Sequence variants of a nanobody against a Burkholderiaceae outer membrane beta-barrel protein

The target is an outer membrane beta-barrel domain-containing protein from Burkholderiaceae, and the sequence used may be one domain of it. The binder is a nanobody of 125 residues, numbered sequentially along the chain shown. Structures and outcomes alike were computed, not measured: the effect of each mutation was inferred by comparing how a structure prediction model scored the interfaces. Whether any of these designs binds in reality is unknown.

Target sequence: MRVRLLTVAIWLASNCVYAQEIATTPERTTADAPPPAWSFLATGFWNMPRQEGSYGSGIFAADHGQLHLEARVNYEAIHAQSGFVGWSFSGGETFQYKVTPIVGFVAGSAHGPIAGMEASLAVGKFDYYIEAEYLPGTGTTTPYTYAWNELAYRPVPWLRFGFVAQRTRIYGGEREFQRGGLLQLTFGKVTGSVYWFNPKSQEQVVIAALTVAF

Starting design: DVQLVESGGGLVQPGGSLRLSCAASGRTFSNYVMGWFRQAPGKEREFVVAISRNDLTEDAVSLEGRFTISRDNAKNTVYLQINSLRPEDTAVYYCASTLDVFNPYWGTPNYYNYWGQGTLVTVSS

The two are predicted to dock like this:
Amino acid sequence: MRVRLLTVAIWLASNCVYAQEIATTPERTTADAPPPAWSFLATGFWNMPRQEGSYGSGIFAADHGQLHLEARVNYEAIHAQSGFVGWSFSGGETFQYKVTPIVGFVAGSAHGPIAGMEASLAVGKFDYYIEAEYLPGTGTTTPYTYAWNELAYRPVPWLRFGFVAQRTRIYGGEREFQRGGLLQLTFGKVTGSVYWFNPKSQEQVVIAALTVAF
Amino acid sequence: DVQLVESGGGLVQPGGSLRLSCAASGRTFSNYVMGWFRQAPGKEREFVVAISRNDLTEDAVSLEGRFTISRDNAKNTVYLQINSLRPEDTAVYYCASTLDVFNPYWGTPNYYNYWGQGTLVTVSS
Repeated sequence: MRVRLLTVAIWLASNCVYAQEIATTPERTTADAPPPAWSFLATGFWNMPRQEGSYGSGIFAADHGQLHLEARVNYEAIHAQSGFVGWSFSGGETFQYKVTPIVGFVAGSAHGPIAGMEASLAVGKFDYYIEAEYLPGTGTTTPYTYAWNELAYRPVPWLRFGFVAQRTRIYGGEREFQRGGLLQLTFGKVTGSVYWFNPKSQEQVVIAALTVAF
Repeated sequence: DVQLVESGGGLVQPGGSLRLSCAASGRTFSNYVMGWFRQAPGKEREFVVAISRNDLTEDAVSLEGRFTISRDNAKNTVYLQINSLRPEDTAVYYCASTLDVFNPYWGTPNYYNYWGQGTLVTVSS
């Protein structure tokens, strides 16, 4: 079972499309405003590397105020699961941002503490998203760093497309860099996503995803 | 602090039209996603319509296009035009806002940080 399957599994456009504005938001609401509630995103992925077998992965995210929670399966490695807690900070006007530092733990075929950050920036109809993570390694798990980047254009609420890149560095091992296009379509509470890394090459990876918001 | 105040609700006859207003204060809301929600007695809050900073709109498909949102950034106000009113449109109408442009789920109340107090619309024969 290869570490590169971790890097293919990833995440989530859901973190780019998922948001609460908290850090710059005044605490005060109107007297009769409905209270804040939990929000959830559930995403399933089908990962189709050209030179390897296809596999599924998933992420569940929950938010309440600034609190951010994630649970993942087959994400850091096939047959691994992880949980994270984070705290979201957001603000800006012309340049809007959301930054969520996260910490967590991975169990299963990969294990150990993991830390990271999920960050978004928007200006006009363009947005940039990055997820960066570091697993320092314990026991048989080799330390690594990982980054996922999206640069996208949202001309209308239901359509987002652009460029995607991911990079993994396994300390004492290999580095991987994959780049390509992304396309997302949203209808109601459902988003379909496709990521097409290294198109028409032997290193091609296609990822299809379905996200449900609730 | 952003404050949202709805107005324009009242009693109307079936088939009529009504325009609701939502005045924002505390900040310029031109960069906000603004939305209208409604809640009938005994029912869950329901998405009506929303508008982005770039005047892109999304409405609830079940409302058949009878609800139109617009904004006047000079007055820091958003409007809801309700046409062909029906008794089932009787509800408290809420204005809501968020700066979150990263999120395409405008119909989900949890993504809105600011809410008005609501204005009652009653449609009766």

In the starting model, the third binding loop (CDR3) of the nanobody supplied most of the interface. Its F102 lay against target residues Q96, Y97, K98, S120, L121 and A122, which belong to the barrel strands. Binder Y105 packed on V17, L41, T186, K189 and A213 of the target and hydrogen-bonded to T191. Nearby, P104 met V17 and T186, V101 met Q96, W106 met P157, and N110 hydrogen-bonded to the backbone of W38. The other loops contributed less: N31 in CDR1 rested on E93, while in CDR2 R53 hydrogen-bonded to Q96 and L56 packed on V156 and P157. Two framework residues, R45 and W115, touched P34. This design was the first baseline.

The first variant carried the mutation F to Y at position 102, in CDR3. It is expected to reduce affinity greatly, so the baseline was kept. F102 had been packed among six target residues, and the model could not place Y102 with any confidence. A likely reason is that tyrosine adds a polar hydroxyl to a ring that was already closely packed.

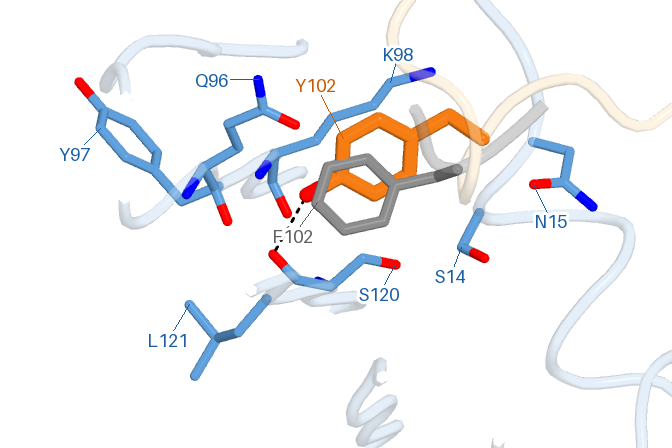
Close-up of F102Y with target residues S14, N15, Q96, Y97, K98, S120 and L121; the old side chain is gray, the new one orange and the target's residues blue. Here and below, any dashes link polar atoms that lie close in one sampled model; the text goes by what most predictions agree on, which may be fewer bonds.

The next variant combined N to R at position 31, in CDR1, with Y to R at position 111, in CDR3. Together they are expected to reduce affinity by a large margin, and the baseline stood. N31 had packed on E93, and Y111 had made only light contact with S39, F40, L41 and A213. Neither arginine had a dependable position in the model. A positive charge at 111, beside mostly nonpolar residues, may have been unfavorable, but the pair does not show which mutation was responsible.

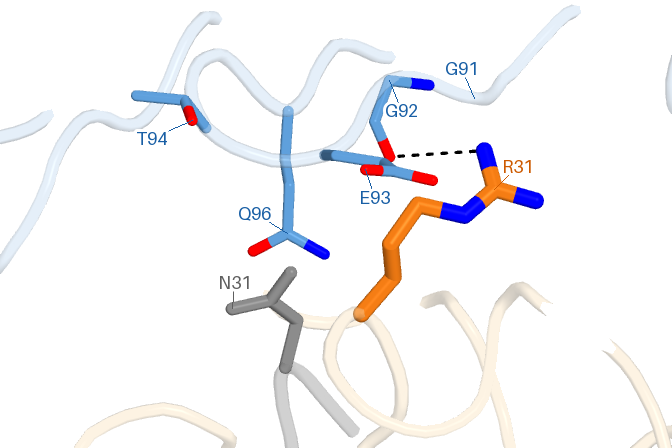
Close-up of N31R with target residues G91, G92, E93, T94 and Q96.

D to S at position 100, in CDR3, came next. A large reduction in affinity is expected, and the mutation was not carried forward. D100 had only grazed Y18 of the target, and no reliable binding arrangement emerged with S100. So small a contact does not account for the loss, although the missing negative charge may matter, since K98 lies close by under F102.

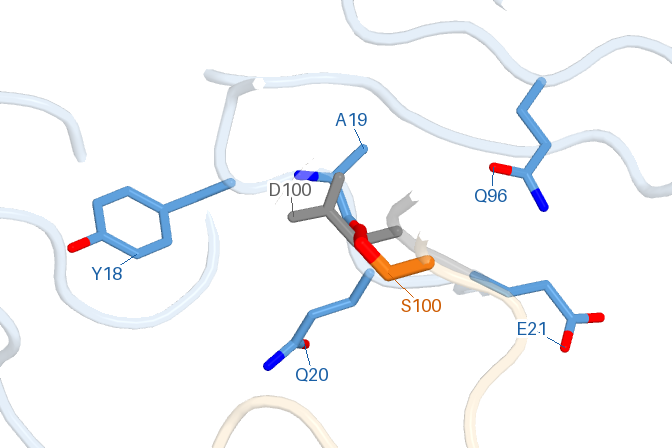
Close-up of D100S with target residues Y18, A19, Q20, E21 and Q96.

At position 103, also in CDR3, N was changed to I. This variant too is expected to reduce affinity strongly, leaving the baseline as it was. N103 had brushed against V17, and the model gave no trustworthy placement for I103. A nonpolar side chain should not be out of place beside a valine, so the recorded contacts do not explain the result.

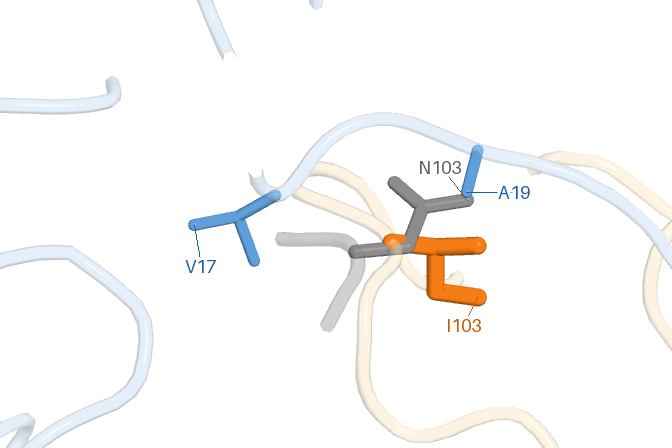
Close-up of N103I with target residues V17 and A19.

Position 100 was then changed from D to R. The expected effect is again a large reduction in affinity, and D100 was retained. The light touch on Y18 gave way to a side chain whose location could not be predicted with confidence. Reversing the charge near K98 would be expected to cause repulsion, which is a plausible reason for the loss.

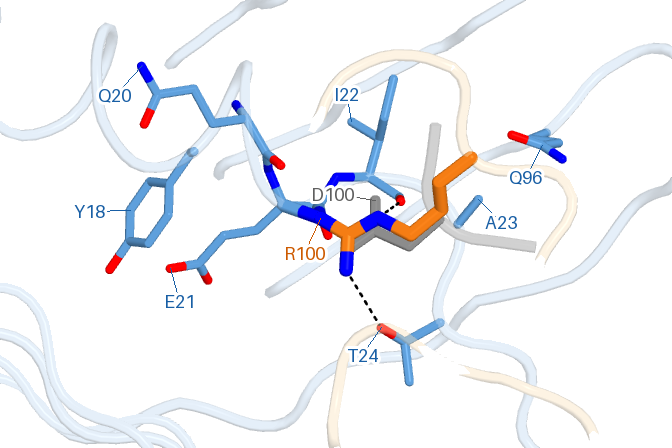
Close-up of D100R with target residues Y18, Q20, E21, I22, A23, T24 and Q96.

Another variant joined P to G at position 104 with Y to L at position 105, both in CDR3. It is expected to reduce affinity greatly, and neither mutation was kept. P104 had packed on V17 and T186, while Y105 had both its broad packing and its hydrogen bond to T191. The model settled on no convincing arrangement for the pair. Leucine cannot form that side-chain hydrogen bond, which may have contributed, but the two mutations were not separated.

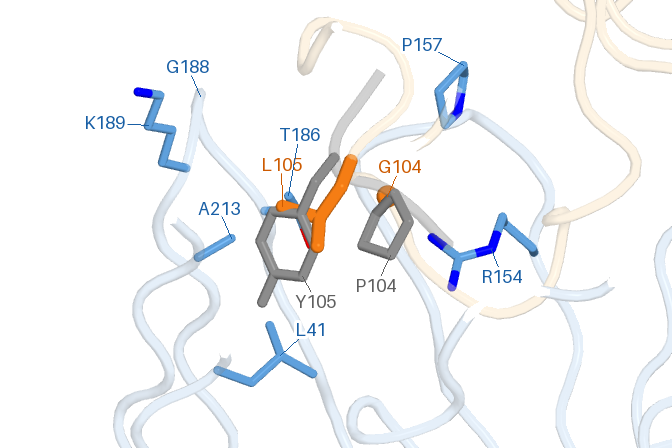
Close-up of Y105L and P104G with target residues L41, R154, P157, T186, G188, K189 and A213.

Y to Q at position 111 followed. This mutation is expected to enhance affinity, and the variant became the new baseline. Q111 kept the light contacts of Y111 with S39, F40, L41 and A213 and added one with F214. The binder also shifted: Y105 now packed on T191 and T108 on F214, while W115 lost P34. The smaller, uncharged glutamine may simply have let the neighboring CDR3 residues settle closer.

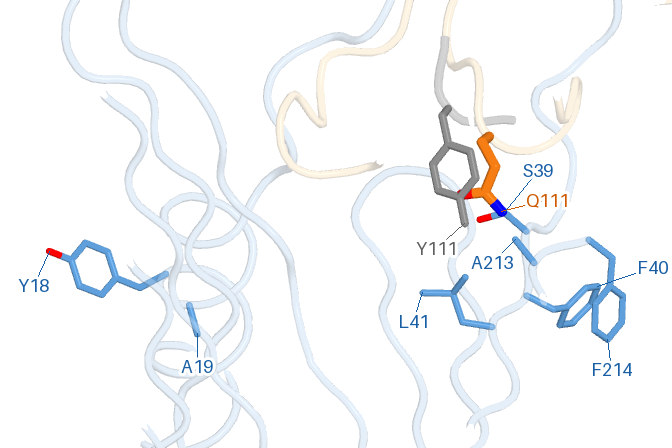
Close-up of Y111Q with target residues Y18, A19, S39, F40, L41, A213 and F214.

From this baseline, position 111 was changed from Q to K. A large reduction in affinity is expected, so Q111 stayed. The light contacts with S39, F40, L41, A213 and F214 could no longer be assigned, because the model found no dependable pose. Lysine brings a positive charge to a largely nonpolar patch, a likely reason for the loss and one that would also suit the earlier variant containing R111.

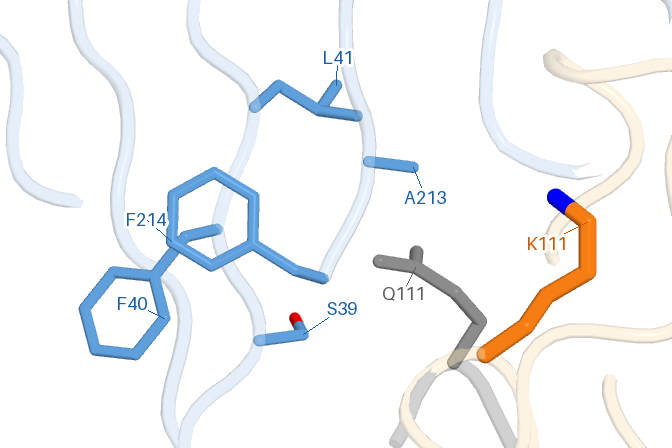
Close-up of Q111K, with the variant laid onto the earlier design's pose, and target residues S39, F40, L41, A213 and F214.

In CDR2, L was replaced by F at position 56. Affinity is expected to stay about the same, and the baseline was unchanged. L56 had packed on K125, V156 and P157; F56 held all three and added P155. As the pose shifted, N110 gained a hydrogen bond to the backbone of W38, but N54 lost one to the backbone of G124. These changes may have offset each other.

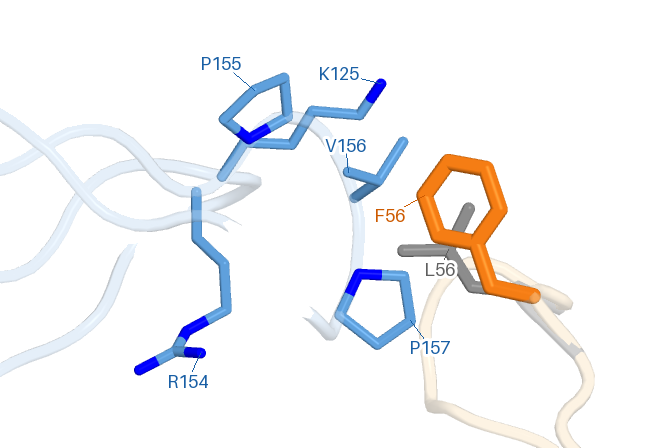
Close-up of L56F with target residues K125, R154, P155, V156 and P157.

The mutation D to E at position 100 is expected to reduce affinity, and it was not adopted. In the current baseline, D100 formed a salt bridge with K98. E100 instead packed on V156 and P157, and the binder shifted. V101 exchanged Q96 for A122 and D127, L99 gained Q96, L56 lost P157, and N54 lost its hydrogen bond to the G124 backbone. Glutamate keeps the negative charge but is longer, and it may not fit the position that lets aspartate pair with K98.

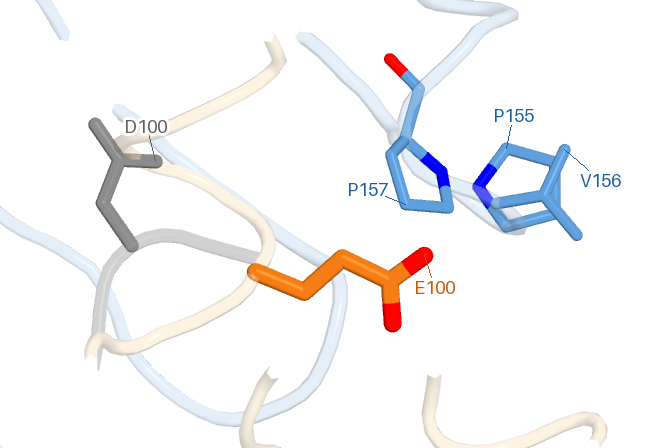
Close-up of D100E, with the old binder laid onto the new pose, and target residues P155, V156 and P157.

At position 108, in CDR3, T was changed to V. This is expected to enhance affinity, and V108 entered the baseline. T108 had packed on F214 alone, whereas V108 reached K189, A213 and F214. Contact between W115 and P34 also returned as the pose moved. Valine is less polar than threonine, which probably suits the nonpolar surface of A213 and F214.

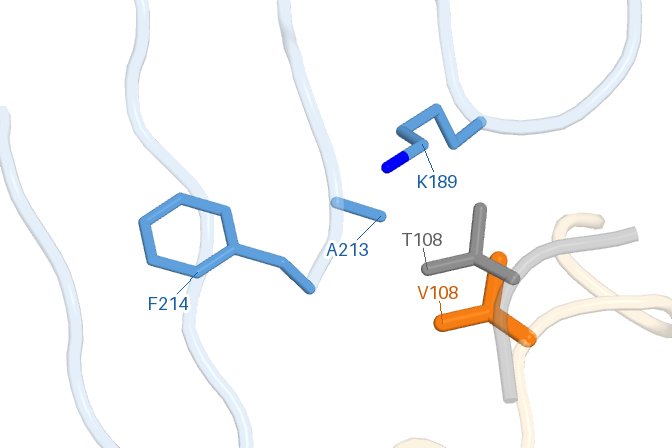
Close-up of T108V with target residues K189, A213 and F214.

L to F at position 99, in CDR3, is predicted to make little difference to affinity, so L99 was kept. The leucine had no steady contact with the target, and the larger phenylalanine managed only a faint one with S90. So slight a gain fits an unchanged prediction.

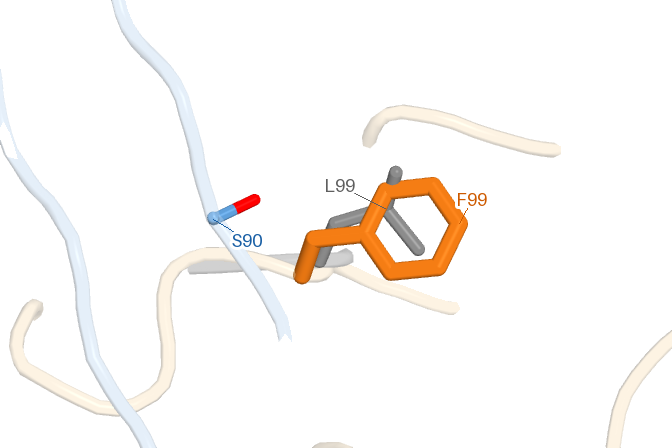
Close-up of L99F with target residue S90.

R to W at position 53, in CDR2, is expected to enhance affinity, and the variant became the baseline. R53 had packed on Q96 and hydrogen-bonded to both Q96 and the backbone of G124. W53 gave up those hydrogen bonds and packed on Q96, A122 and V123. L56 also gained R154, while N31 lost its packing on E93 and a backbone hydrogen bond to Q96. The broad, mostly nonpolar tryptophan ring probably covers A122 and V123 better than a charged arginine.

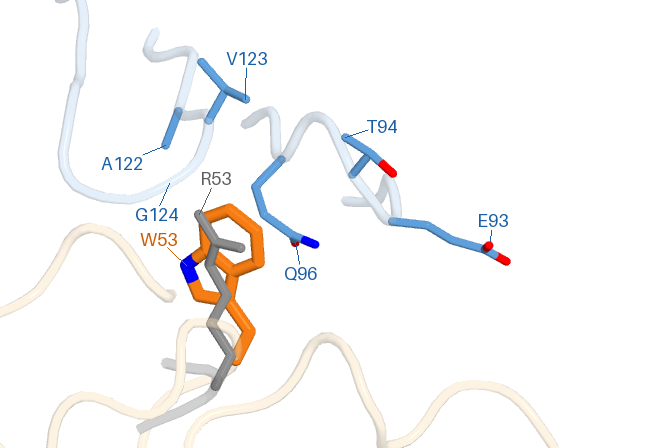
Close-up of R53W with target residues E93, T94, Q96, A122, V123 and G124.

N to R at position 31 was then paired with N to D at position 113, in CDR3. No real change in affinity is expected, and neither mutation was carried forward. The N31 side chain had hydrogen-bonded to the backbone of G92; R31 packed on E93 instead, where opposite charges could compensate. Position 113 had no steady target contact before or after. Q111 gained a hydrogen bond to the backbone of F214, without a predicted overall benefit.

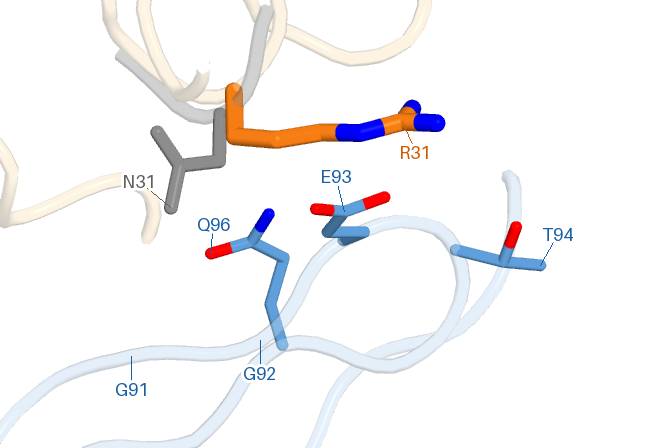
Close-up of N31R with target residues G91, G92, E93, T94 and Q96.

Tested alone, N to R at position 31 is also expected to leave affinity essentially unaltered, and N31 remained in the baseline. The hydrogen bond to the G92 backbone was replaced by packing on G92, E93 and Q96, with a shift in pose. One set of contacts seems to have made up for the other, so arginine appears tolerated here in this context.

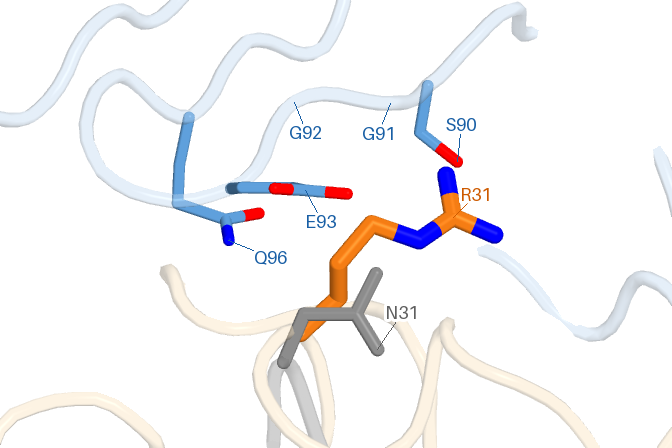
Close-up of N31R with target residues S90, G91, G92, E93 and Q96.

Two CDR3 mutations were then combined: T to L at position 98 and G to Q at position 107. The pair is expected to enhance affinity, and both entered the baseline. Position 98 had no steady target contact with either residue. G107 had none either, but Q107 packed on G188. Q111 gained hydrogen bonds to the backbones of F40 and F214, while P104 lost T186. Glutamine offers a side chain where glycine has none, but the benefit cannot be assigned to either mutation alone.

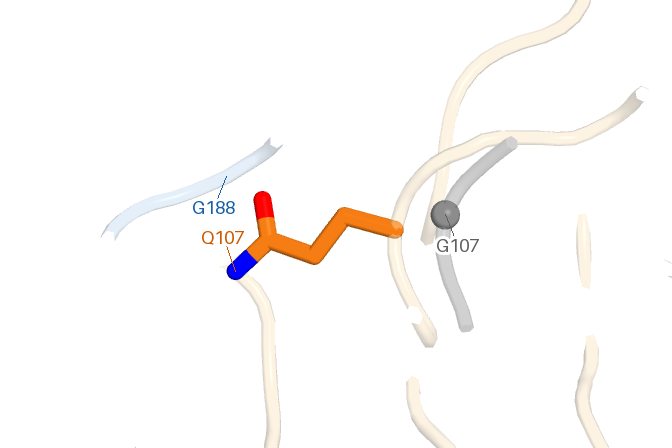
Close-up of G107Q with target residue G188.

The next variant paired V to H at position 108 with N to L at position 113. It is expected to reduce affinity greatly, and the baseline was retained. V108 had packed on K189, A213 and F214, but H108 kept only K189. Position 113 again made no steady contact. The pose shifted, and Q107 lost G188, Q111 its hydrogen bond to the F40 backbone, and L56 its contact with P157, though L56 gained K125. The more polar histidine may suit A213 and F214 poorly, but a contribution from L113 cannot be excluded.

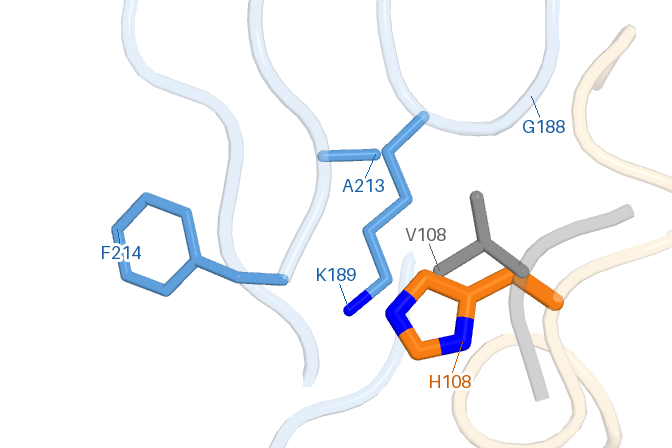
Close-up of V108H with target residues G188, K189, A213 and F214.

The best design overall was therefore the baseline carrying Y111Q, T108V, R53W, T98L and G107Q. Its affinity is predicted to be far higher than that of the starting design, and its interface was modelled with confidence.

Final design: DVQLVESGGGLVQPGGSLRLSCAASGRTFSNYVMGWFRQAPGKEREFVVAISWNDLTEDAVSLEGRFTISRDNAKNTVYLQINSLRPEDTAVYYCASLLDVFNPYWQVPNQYNYWGQGTLVTVSS

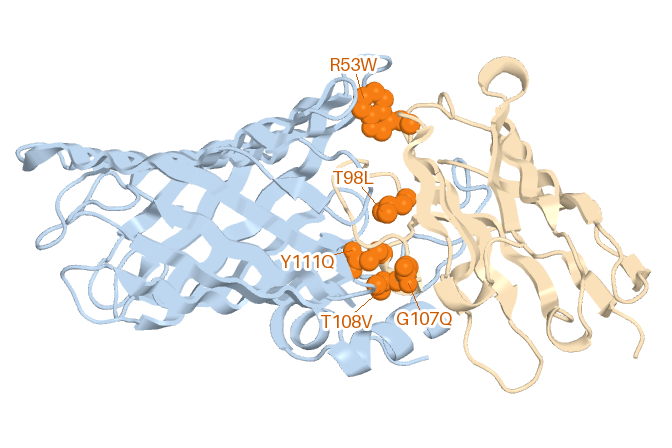
The whole final complex, with the target pale blue, the binder pale orange and the side chains that differ from the start shown as orange spheres.

Taken together, the predictions favor a binder whose CDR3 fills the strand surface with well-matched side chains. At position 102 they favor phenylalanine, packed across Q96 to K98 and S120 to A122; the added hydroxyl of tyrosine was not accommodated. Position 100 calls for aspartate, which pairs with K98 in the final model: serine, arginine and even glutamate were all predicted to be worse. Y105 combines wide packing with a hydrogen bond to T191, but its replacement was tried only together with P104G, so its own importance is not isolated. N103 is best left alone, for reasons the contacts do not reveal.

Near A213 and F214, the predictions favor a small nonpolar side chain at position 108, where valine surpassed threonine, and a neutral polar one at position 111, where glutamine surpassed tyrosine. Positive charge at 111 is best avoided: lysine failed alone, and arginine failed alongside N31R. Histidine at 108 also looks unfavorable, though it was tested only with N113L. In CDR2, a broad aromatic side chain at position 53 suits Q96, A122 and V123, while position 56 needs a nonpolar group against V156 and P157, with leucine and phenylalanine about equal. Position 31 accepted either asparagine or arginine in the later baseline. Glutamine at 107 may help by reaching G188, but that gain remains shared with T98L.